Biochemist: How does a nanobody grip a surface where β-strands set oily aromatic and branched side chains beside a polar run of threonines and asparagines? The target is a Lar family restriction alleviation protein from Dorea.

Its sequence is: MKYSERLKPCPFCGKKAEFRTNTTGTNGENFKYRFNIRCRNCGMNSSHIYGVEITFRNGDFVIIEDESDKAVEEWNRRAEDGKTD

The starting nanobody is: EVQLVESGGGLVQPGGSLRLSCAASGVSSSNAIMGWFRQAPGKGREFVATHYSNYYGGRTNYADSVKGRFTISRDNAGNSVYLQMNSLRAEDTAVYYCLFLRFIGSGDRKLESYWGQGTQVTVSS

This is the structural model for those sequences.
């Protein structure tokens, strides 16, 4: 299942959320990609900015750190908390 | 589909200069990392230089072995990347490959990479 399909609706407006790329950067020889989660309709953002870290290892590019699961879990927790209000 | 076309390789004496070019087509490259790797005979492919997307400020990174001698740049559209190689040494002799690297963060968490066919650089006295 795609990460975007795992996102629950926005806790404020009930519309679809999406991943959004913020910035890229380096940490030494590693490549970094920054993103957040945002409601497509009202613009509510996730509370944090998350990252993916990529390196070149043994002839291939590999992901060495990926906060996508954490991002989905934290977004979905807020959506459930908003519903109990 | 992404296509990468390298050019600018050749034979040069030690201390000389060359400029490599790589043009990407068939896809938007606005959020892609582009760069150069090289492979000498009997060795693995090694990092040379990268240029992050102009959209994100156009940051660059270099292997220690080429710092101060090589300069990577990218056109305003971000579809072409260049490698200015100065003070060339025999150990710079290799096939130079253009890299297009993109992380597709929405949906699939897929790392997408494409390589050019390579351009030969030979540094020989």
């Amino acid at each position: 299942m795609k990460y975007s399909e795992r996102l629950k609706p926005c806790p404020f407006c009930g519309k679809k959320a999406e991943f959004r790329t913020n910035t890229t950067g380096t940490n030494g020889e590693n490549f970094k990609y920054r993103f957040n989660i945002r409601c497509r309709n009202c613009g509510m953002n996730s509370s944090h900015i998350y990252g993916v870290e990529i390196t070149f290892r043994n002839g291939d590019f590999v992901i060495i750190e990926d906060e996508s699961d954490k991002a989905v879990e934290e977004w979905n927790r807020r959506a459930e908390d908003g519903k109990t209000d | 589909e992404v296509q990468l076309v390298e050019s600018g390789g050749g034979l040069v004496q030690p201390g000389g200069s060359l400029r490599l070019s790589c043009a990407a087509s068939g896809v938007s490259s606005s959020n892609a990392i582009m760069g150069w790797f090289r492979q000498a005979p009997g060795k693995g492919r090694e990092f040379v230089a990268t240029h992050y997307s102009n959209y994100y400020g156009g940051r660059t990174n270099y292997a220690d072995s080429v710092k101060g001698r090589f300069t990577i740049s990218r056109d305003n559209a971000g579809n072409s990347v260049y490698l200015q190689m100065n003070s060339l040494r025999a150990e710079d002799t290799a096939v130079y490959y253009c890299l297009f690297l993109r992380f597709i963060g929405s949906g699939d968490r897929k790392l997408e990479s494409y390589w050019g066919q390579g351009t030969q650089v030979t540094v020989s006295s």

Structural biologist: It has to cover nonpolar surface while leaving polar groups with hydrogen-bond partners. Every verdict on binding here, like every structure, is computed rather than measured. Numbering runs sequentially along each chain, with no antibody scheme. Each step is compared with the baseline, the best design so far.

Biochemist: What do Y52F in CDR2 and G107S in CDR3 do?

Structural biologist: Computed binding holds steady. Without its hydroxyl, binder residue 52 loses a hydrogen bond to the target's G25 backbone. It also leaves target T24 and F31, staying against G25 and T26. Binder S107, like the glycine, only grazes the target's N-terminus.

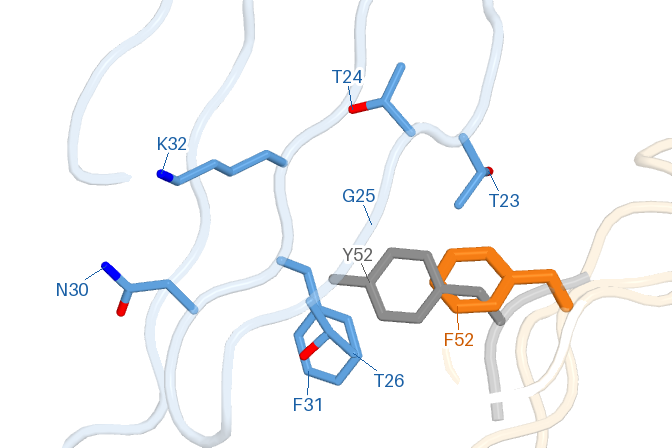
Y52F is shown near target T24, G25, T26 and F31, with the old side chain gray, the new one orange and target residues blue. The close-ups each come from a single predicted structure, whose polar contacts are dashed; a bond that most other predictions lack is treated as absent in the text.

Biochemist: And T50S with R109H?

Structural biologist: The pair ranks about level. In CDR2, the smaller serine loosens contact with target F31. In CDR3, histidine gives up arginine's salt bridge to target D66 and hydrogen bond to Y3, but lies against Y3 and F35 and hydrogen-bonds to S68, perhaps compensating.

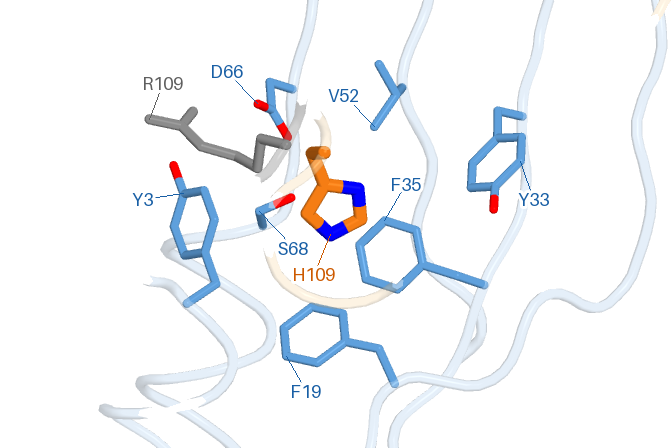
R109H is shown with target Y3, F35, D66 and S68.

Biochemist: What about L99V and L111I in CDR3?

Structural biologist: The prediction hardly moves. Both positions stay hydrophobic and keep touching target F61. I111 retains target I54 and adds V62 and I63, while the binder's framework F37 reaches target F31.

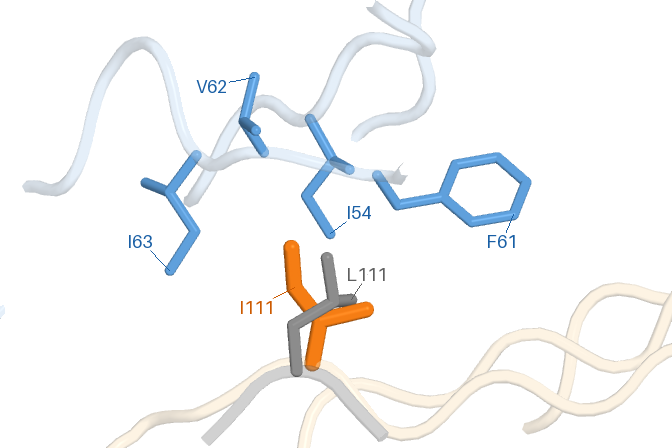
L111I is shown with target I54, F61, V62 and I63.

Biochemist: And L111I alone?

Structural biologist: It roughly ties with the baseline. Here isoleucine keeps target I54 but trades F61 for I63, one nonpolar neighbor for another. Binder Y56 loses target T21.

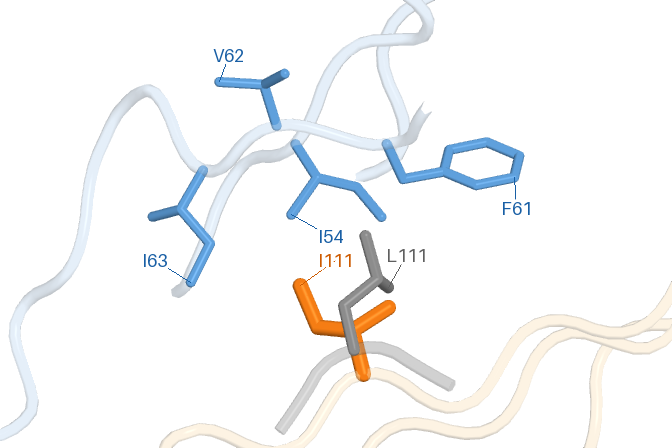
The single substitution L111I appears beside target I54, F61 and I63.

Biochemist: How do R59P in CDR2 and L111V fare?

Structural biologist: About the same in silico, although the pose shifts. Proline drops arginine's faint contact with target T24 and G25, and the shorter valine holds target I54 without F61. Binder L101 gains target I54, while binder F37 and Y56 lose target F61 and T21, respectively.

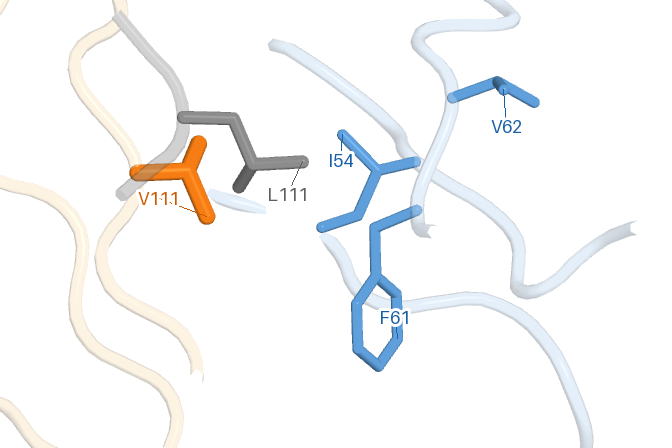
L111V is shown with target I54, F61 and V62.

Biochemist: What happens with L101M in CDR3?

Structural biologist: Computed binding is essentially unchanged. The flexible methionine keeps target F61 and adds F31, and its backbone hydrogen-bonds to target Y33. Binder Y52 gains hydrogen bonding to target T26, and binder R109 meets target F19. Extra contacts evidently need not raise the ranking.

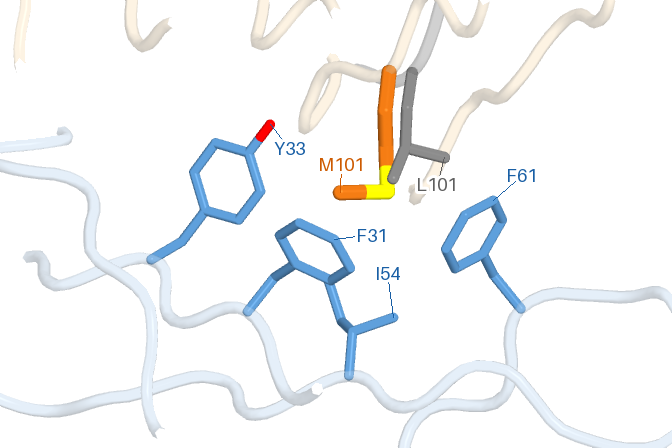
L101M appears among target F31, Y33 and F61.

Biochemist: And S106Y with D108E, in the same loop?

Structural biologist: They come out even. Residue 106 goes from brushing target F19 to brushing Y3 and S4, so the ring seems to find no snug place. The longer glutamate rests against target K2.

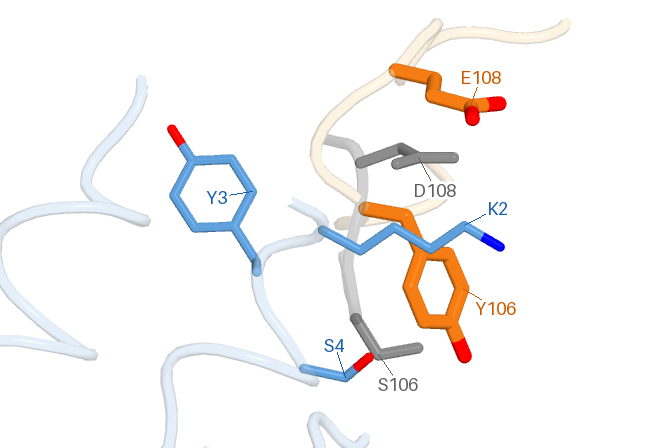
S106Y and D108E are shown near target K2, Y3 and S4, with the old binder laid onto the new pose.

Biochemist: What comes of F103L and R109Y, also in CDR3?

Structural biologist: The rank stays about the same. Leucine keeps target Y33 but loses V52 and I54. Tyrosine abandons arginine's partners, target Y3 and D66, and covers V52 instead. That, and new hydrogen bonding from binder D108 to target S4, may offset the losses.

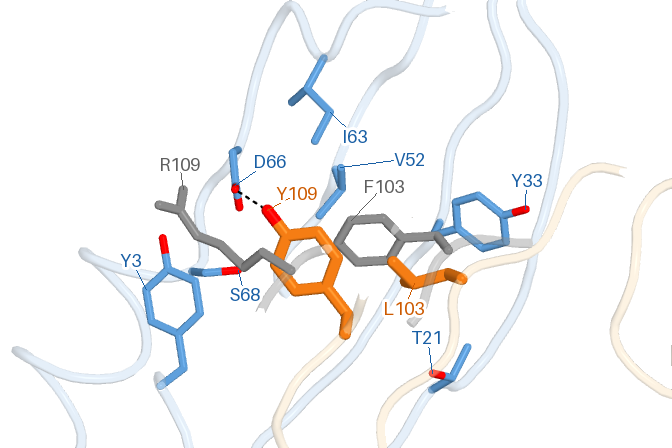
F103L and R109Y are shown with target Y3, Y33, V52 and D66.

Biochemist: What about L111Q?

Structural biologist: It performs like the baseline in silico. Glutamine retains target I54 and loses F61. Binder L101 picks up target I54, and binder F103 loses target V52. Position 111 apparently tolerates a neutral polar group.

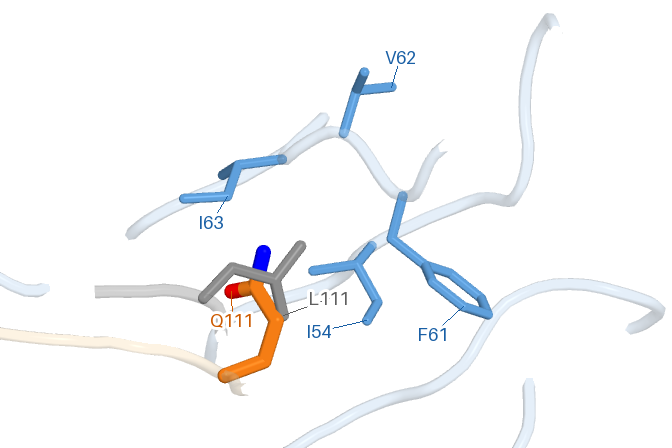
L111Q appears beside target I54, F61 and I63.

Biochemist: And L101E with L111F?

Structural biologist: That design comes out behind in the prediction. Both leucines lie against target F61 in the baseline, with L111 also on target I54, but the variant has no reliable pose to inspect. A carboxylate may be costly to strip of water there, or the larger ring may crowd the patch. This step cannot separate the two.

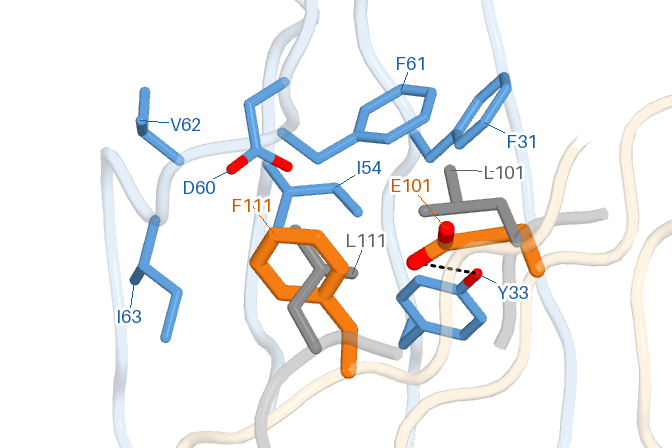
L101E and L111F are shown with target F31, Y33, I54 and F61.

Biochemist: What does R109K do?

Structural biologist: Little changes in predicted binding. Lysine keeps the charge but makes no lasting contact, losing target Y3 and the D66 salt bridge. That suggests these interactions are dispensable here.

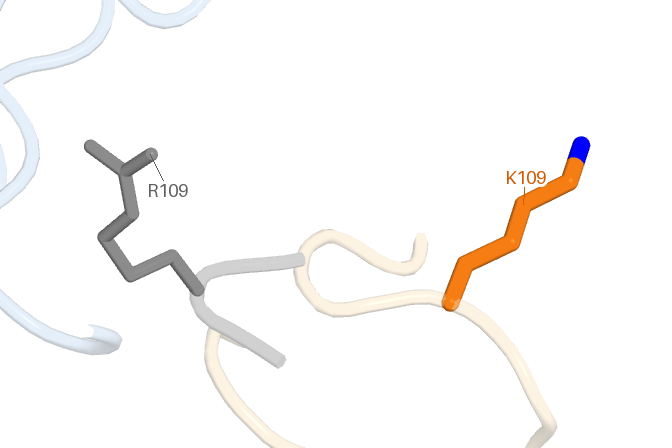
R109K is shown with the old binder laid onto the new pose and no target residue close enough to draw.

Biochemist: And S106V?

Structural biologist: It ranks alongside the baseline. Valine settles against target F19, which serine only skims, but that nonpolar match brings no evident advantage.

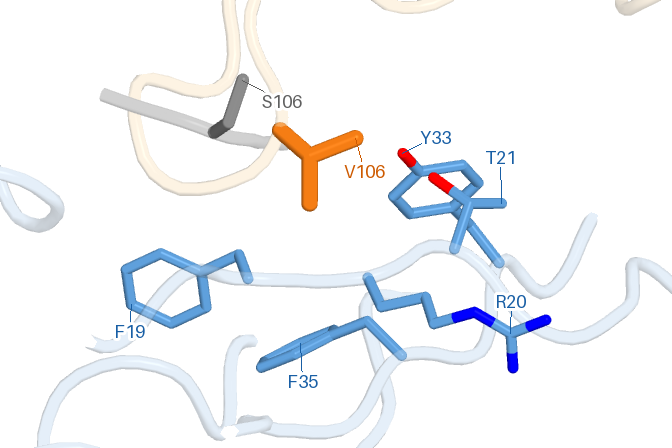
S106V is shown near target F19, Y33 and F35.

Biochemist: How about G107S with S113T in CDR3?

Structural biologist: The prediction is flat, so the starting design remains the baseline. Residue 107 goes from a glancing touch to a backbone-to-backbone hydrogen bond with target Y3. Threonine at 113 preserves serine's contact with target F61.

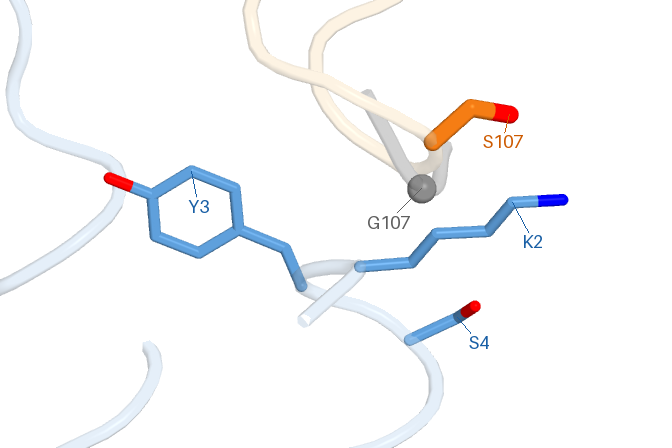
G107S appears beside target K2, Y3 and S4.

Biochemist: What about Y56F in CDR2 with G105P in CDR3?

Structural biologist: Computed binding goes up, and both substitutions enter the baseline. Binder F56 lies along target T21 through T24, just as tyrosine does. Proline sits against target F19 and F35, where glycine only grazes F19. Binder F103 also gains target F35, and the binder's S106 backbone hydrogen-bonds to the backbone of target Y3 and S4. Proline may stiffen the loop in a useful shape, but neither substitution is tested alone.

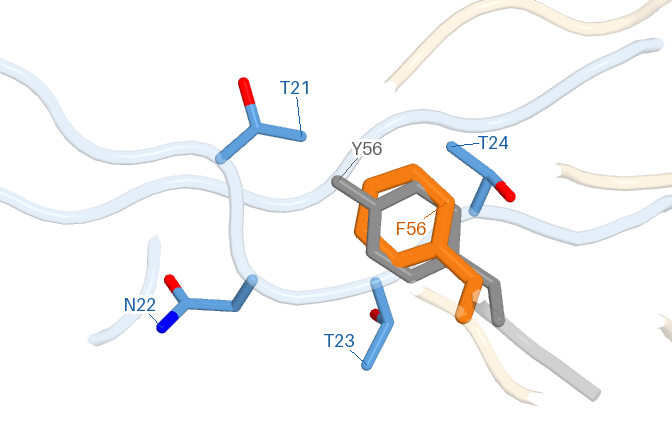
Y56F is shown along target T21, N22, T23 and T24.

Biochemist: What does F103Q do on that baseline?

Structural biologist: It ranks far lower and is dropped. Phenylalanine nestles among target Y33, F35 and V52, whereas glutamine yields no trustworthy pose. Since leucine is tolerated in an earlier pairing, the likely need is hydrophobic bulk, not necessarily a ring.

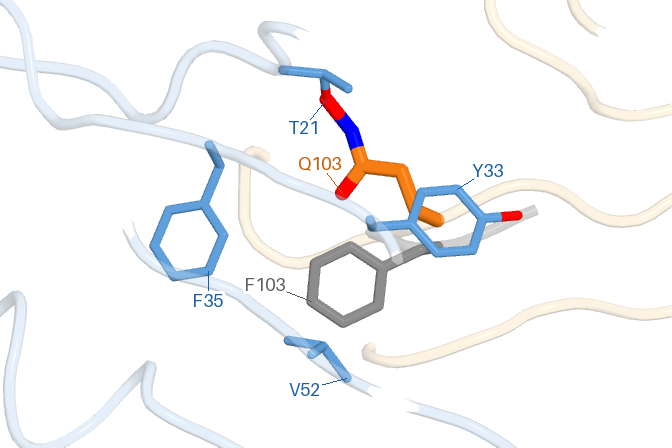
F103Q is shown with target Y33, F35 and V52.

Biochemist: And Y55R in CDR2 with L111I?

Structural biologist: The pair outperforms the baseline in silico and is carried forward. Tyrosine skims target R20 and T21, while arginine finds no stable partner. Isoleucine adds target V62 to leucine's I54, F61 and I63. Binder F103 exchanges target F35 for I54 and I63, and binder G107 gains a backbone hydrogen bond with target Y3. Binder F56 loses target N22, and binder L101 loses its backbone bond to target Y33. L111I alone is neutral on the starting design, so the gain could reflect R55, the altered loop context or both.

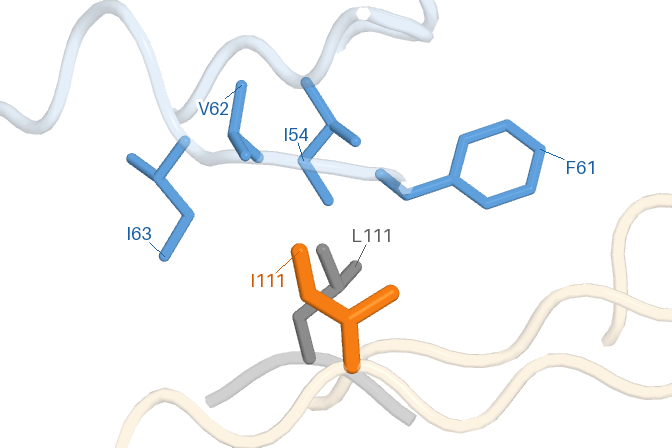
L111I appears against target I54, F61, V62 and I63.

Biochemist: What happens with N54D in CDR2?

Structural biologist: It comes out ahead in the prediction and joins the baseline. Asparagine has no lasting contact and aspartate only brushes target N22 through T24, so the effect looks indirect. Binder Y52 leaves target G25 and hydrogen-bonds to T24. Binder F56 loses target T21, whose backbone now bonds to binder R55. That arginine also nears the target's like-charged R20, and the aspartate may ease the repulsion or orient the loop.

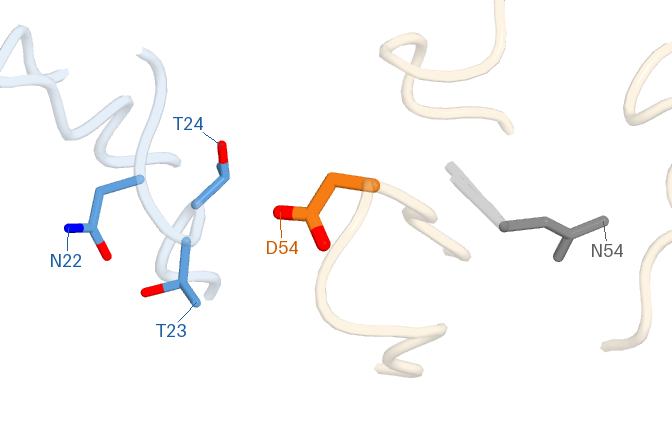
N54D is shown near target N22, T23 and T24, with the old binder laid onto the new pose.

Biochemist: And Y52R?

Structural biologist: Computed binding goes down, so tyrosine stays. Arginine keeps the contact and hydrogen bond with target T24 and adds a bond to its backbone. However, binder R55 loses its bond to the target's T21 backbone, binder F56 loses target N22, and binder F37 loses target F61. Another positive charge may unsettle CDR2, whereas the neutral phenylalanine is tolerated earlier.

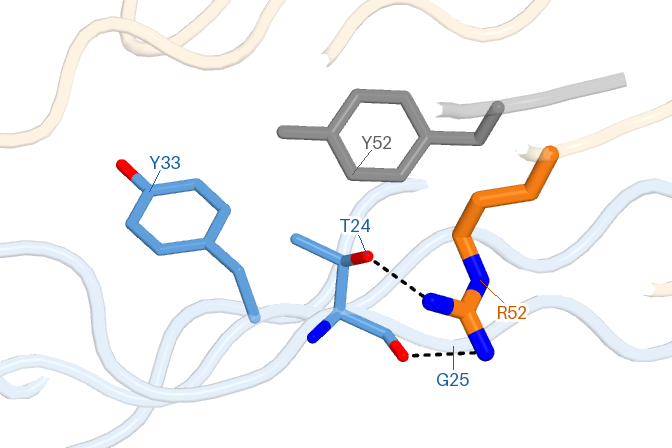
Y52R is shown with target T24, G25 and Y33.

Biochemist: Which design is best overall?

Structural biologist: The one carrying N54D, Y55R, Y56F, G105P and L111I, which ranks far above the start and has a confidently predicted interface.

Its sequence is: EVQLVESGGGLVQPGGSLRLSCAASGVSSSNAIMGWFRQAPGKGREFVATHYSDRFGGRTNYADSVKGRFTISRDNAGNSVYLQMNSLRAEDTAVYYCLFLRFIPSGDRKIESYWGQGTQVTVSS

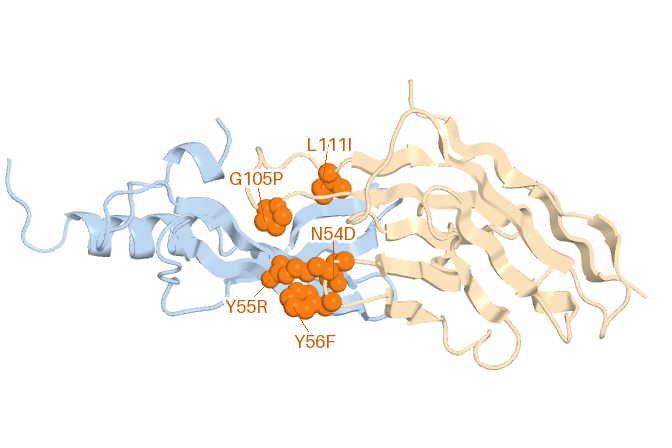
The whole final complex is shown with the target pale blue, the binder pale orange and side chains that differ from the start as orange spheres.

Biochemist: So what does this target want from a binder?

Structural biologist: The predictions favor broad hydrophobic cover. Binder F103 meets target Y33, V52, I54 and I63, while binder L99, L101 and the more tolerant position 111 gather around target F61. Framework F37 and W115, never varied, cover the target's F56 and F61, and binder I33 and T50 cover target F31.

In CDR3, the favored design has proline at 105 against target F19 and F35, with the following backbone bonded to target Y3 and S4. Along the target's polar stretch from T21 to T24, it has aromatics at binder 52 and 56, arginine at 55 and aspartate at 54, the only substitution to show a gain by itself. Binder positions 106 to 109 accept varied side chains, at least on the starting design.

The predictions argue against a polar amide at 103, arginine at 52, and glutamate at 101 combined with phenylalanine at 111.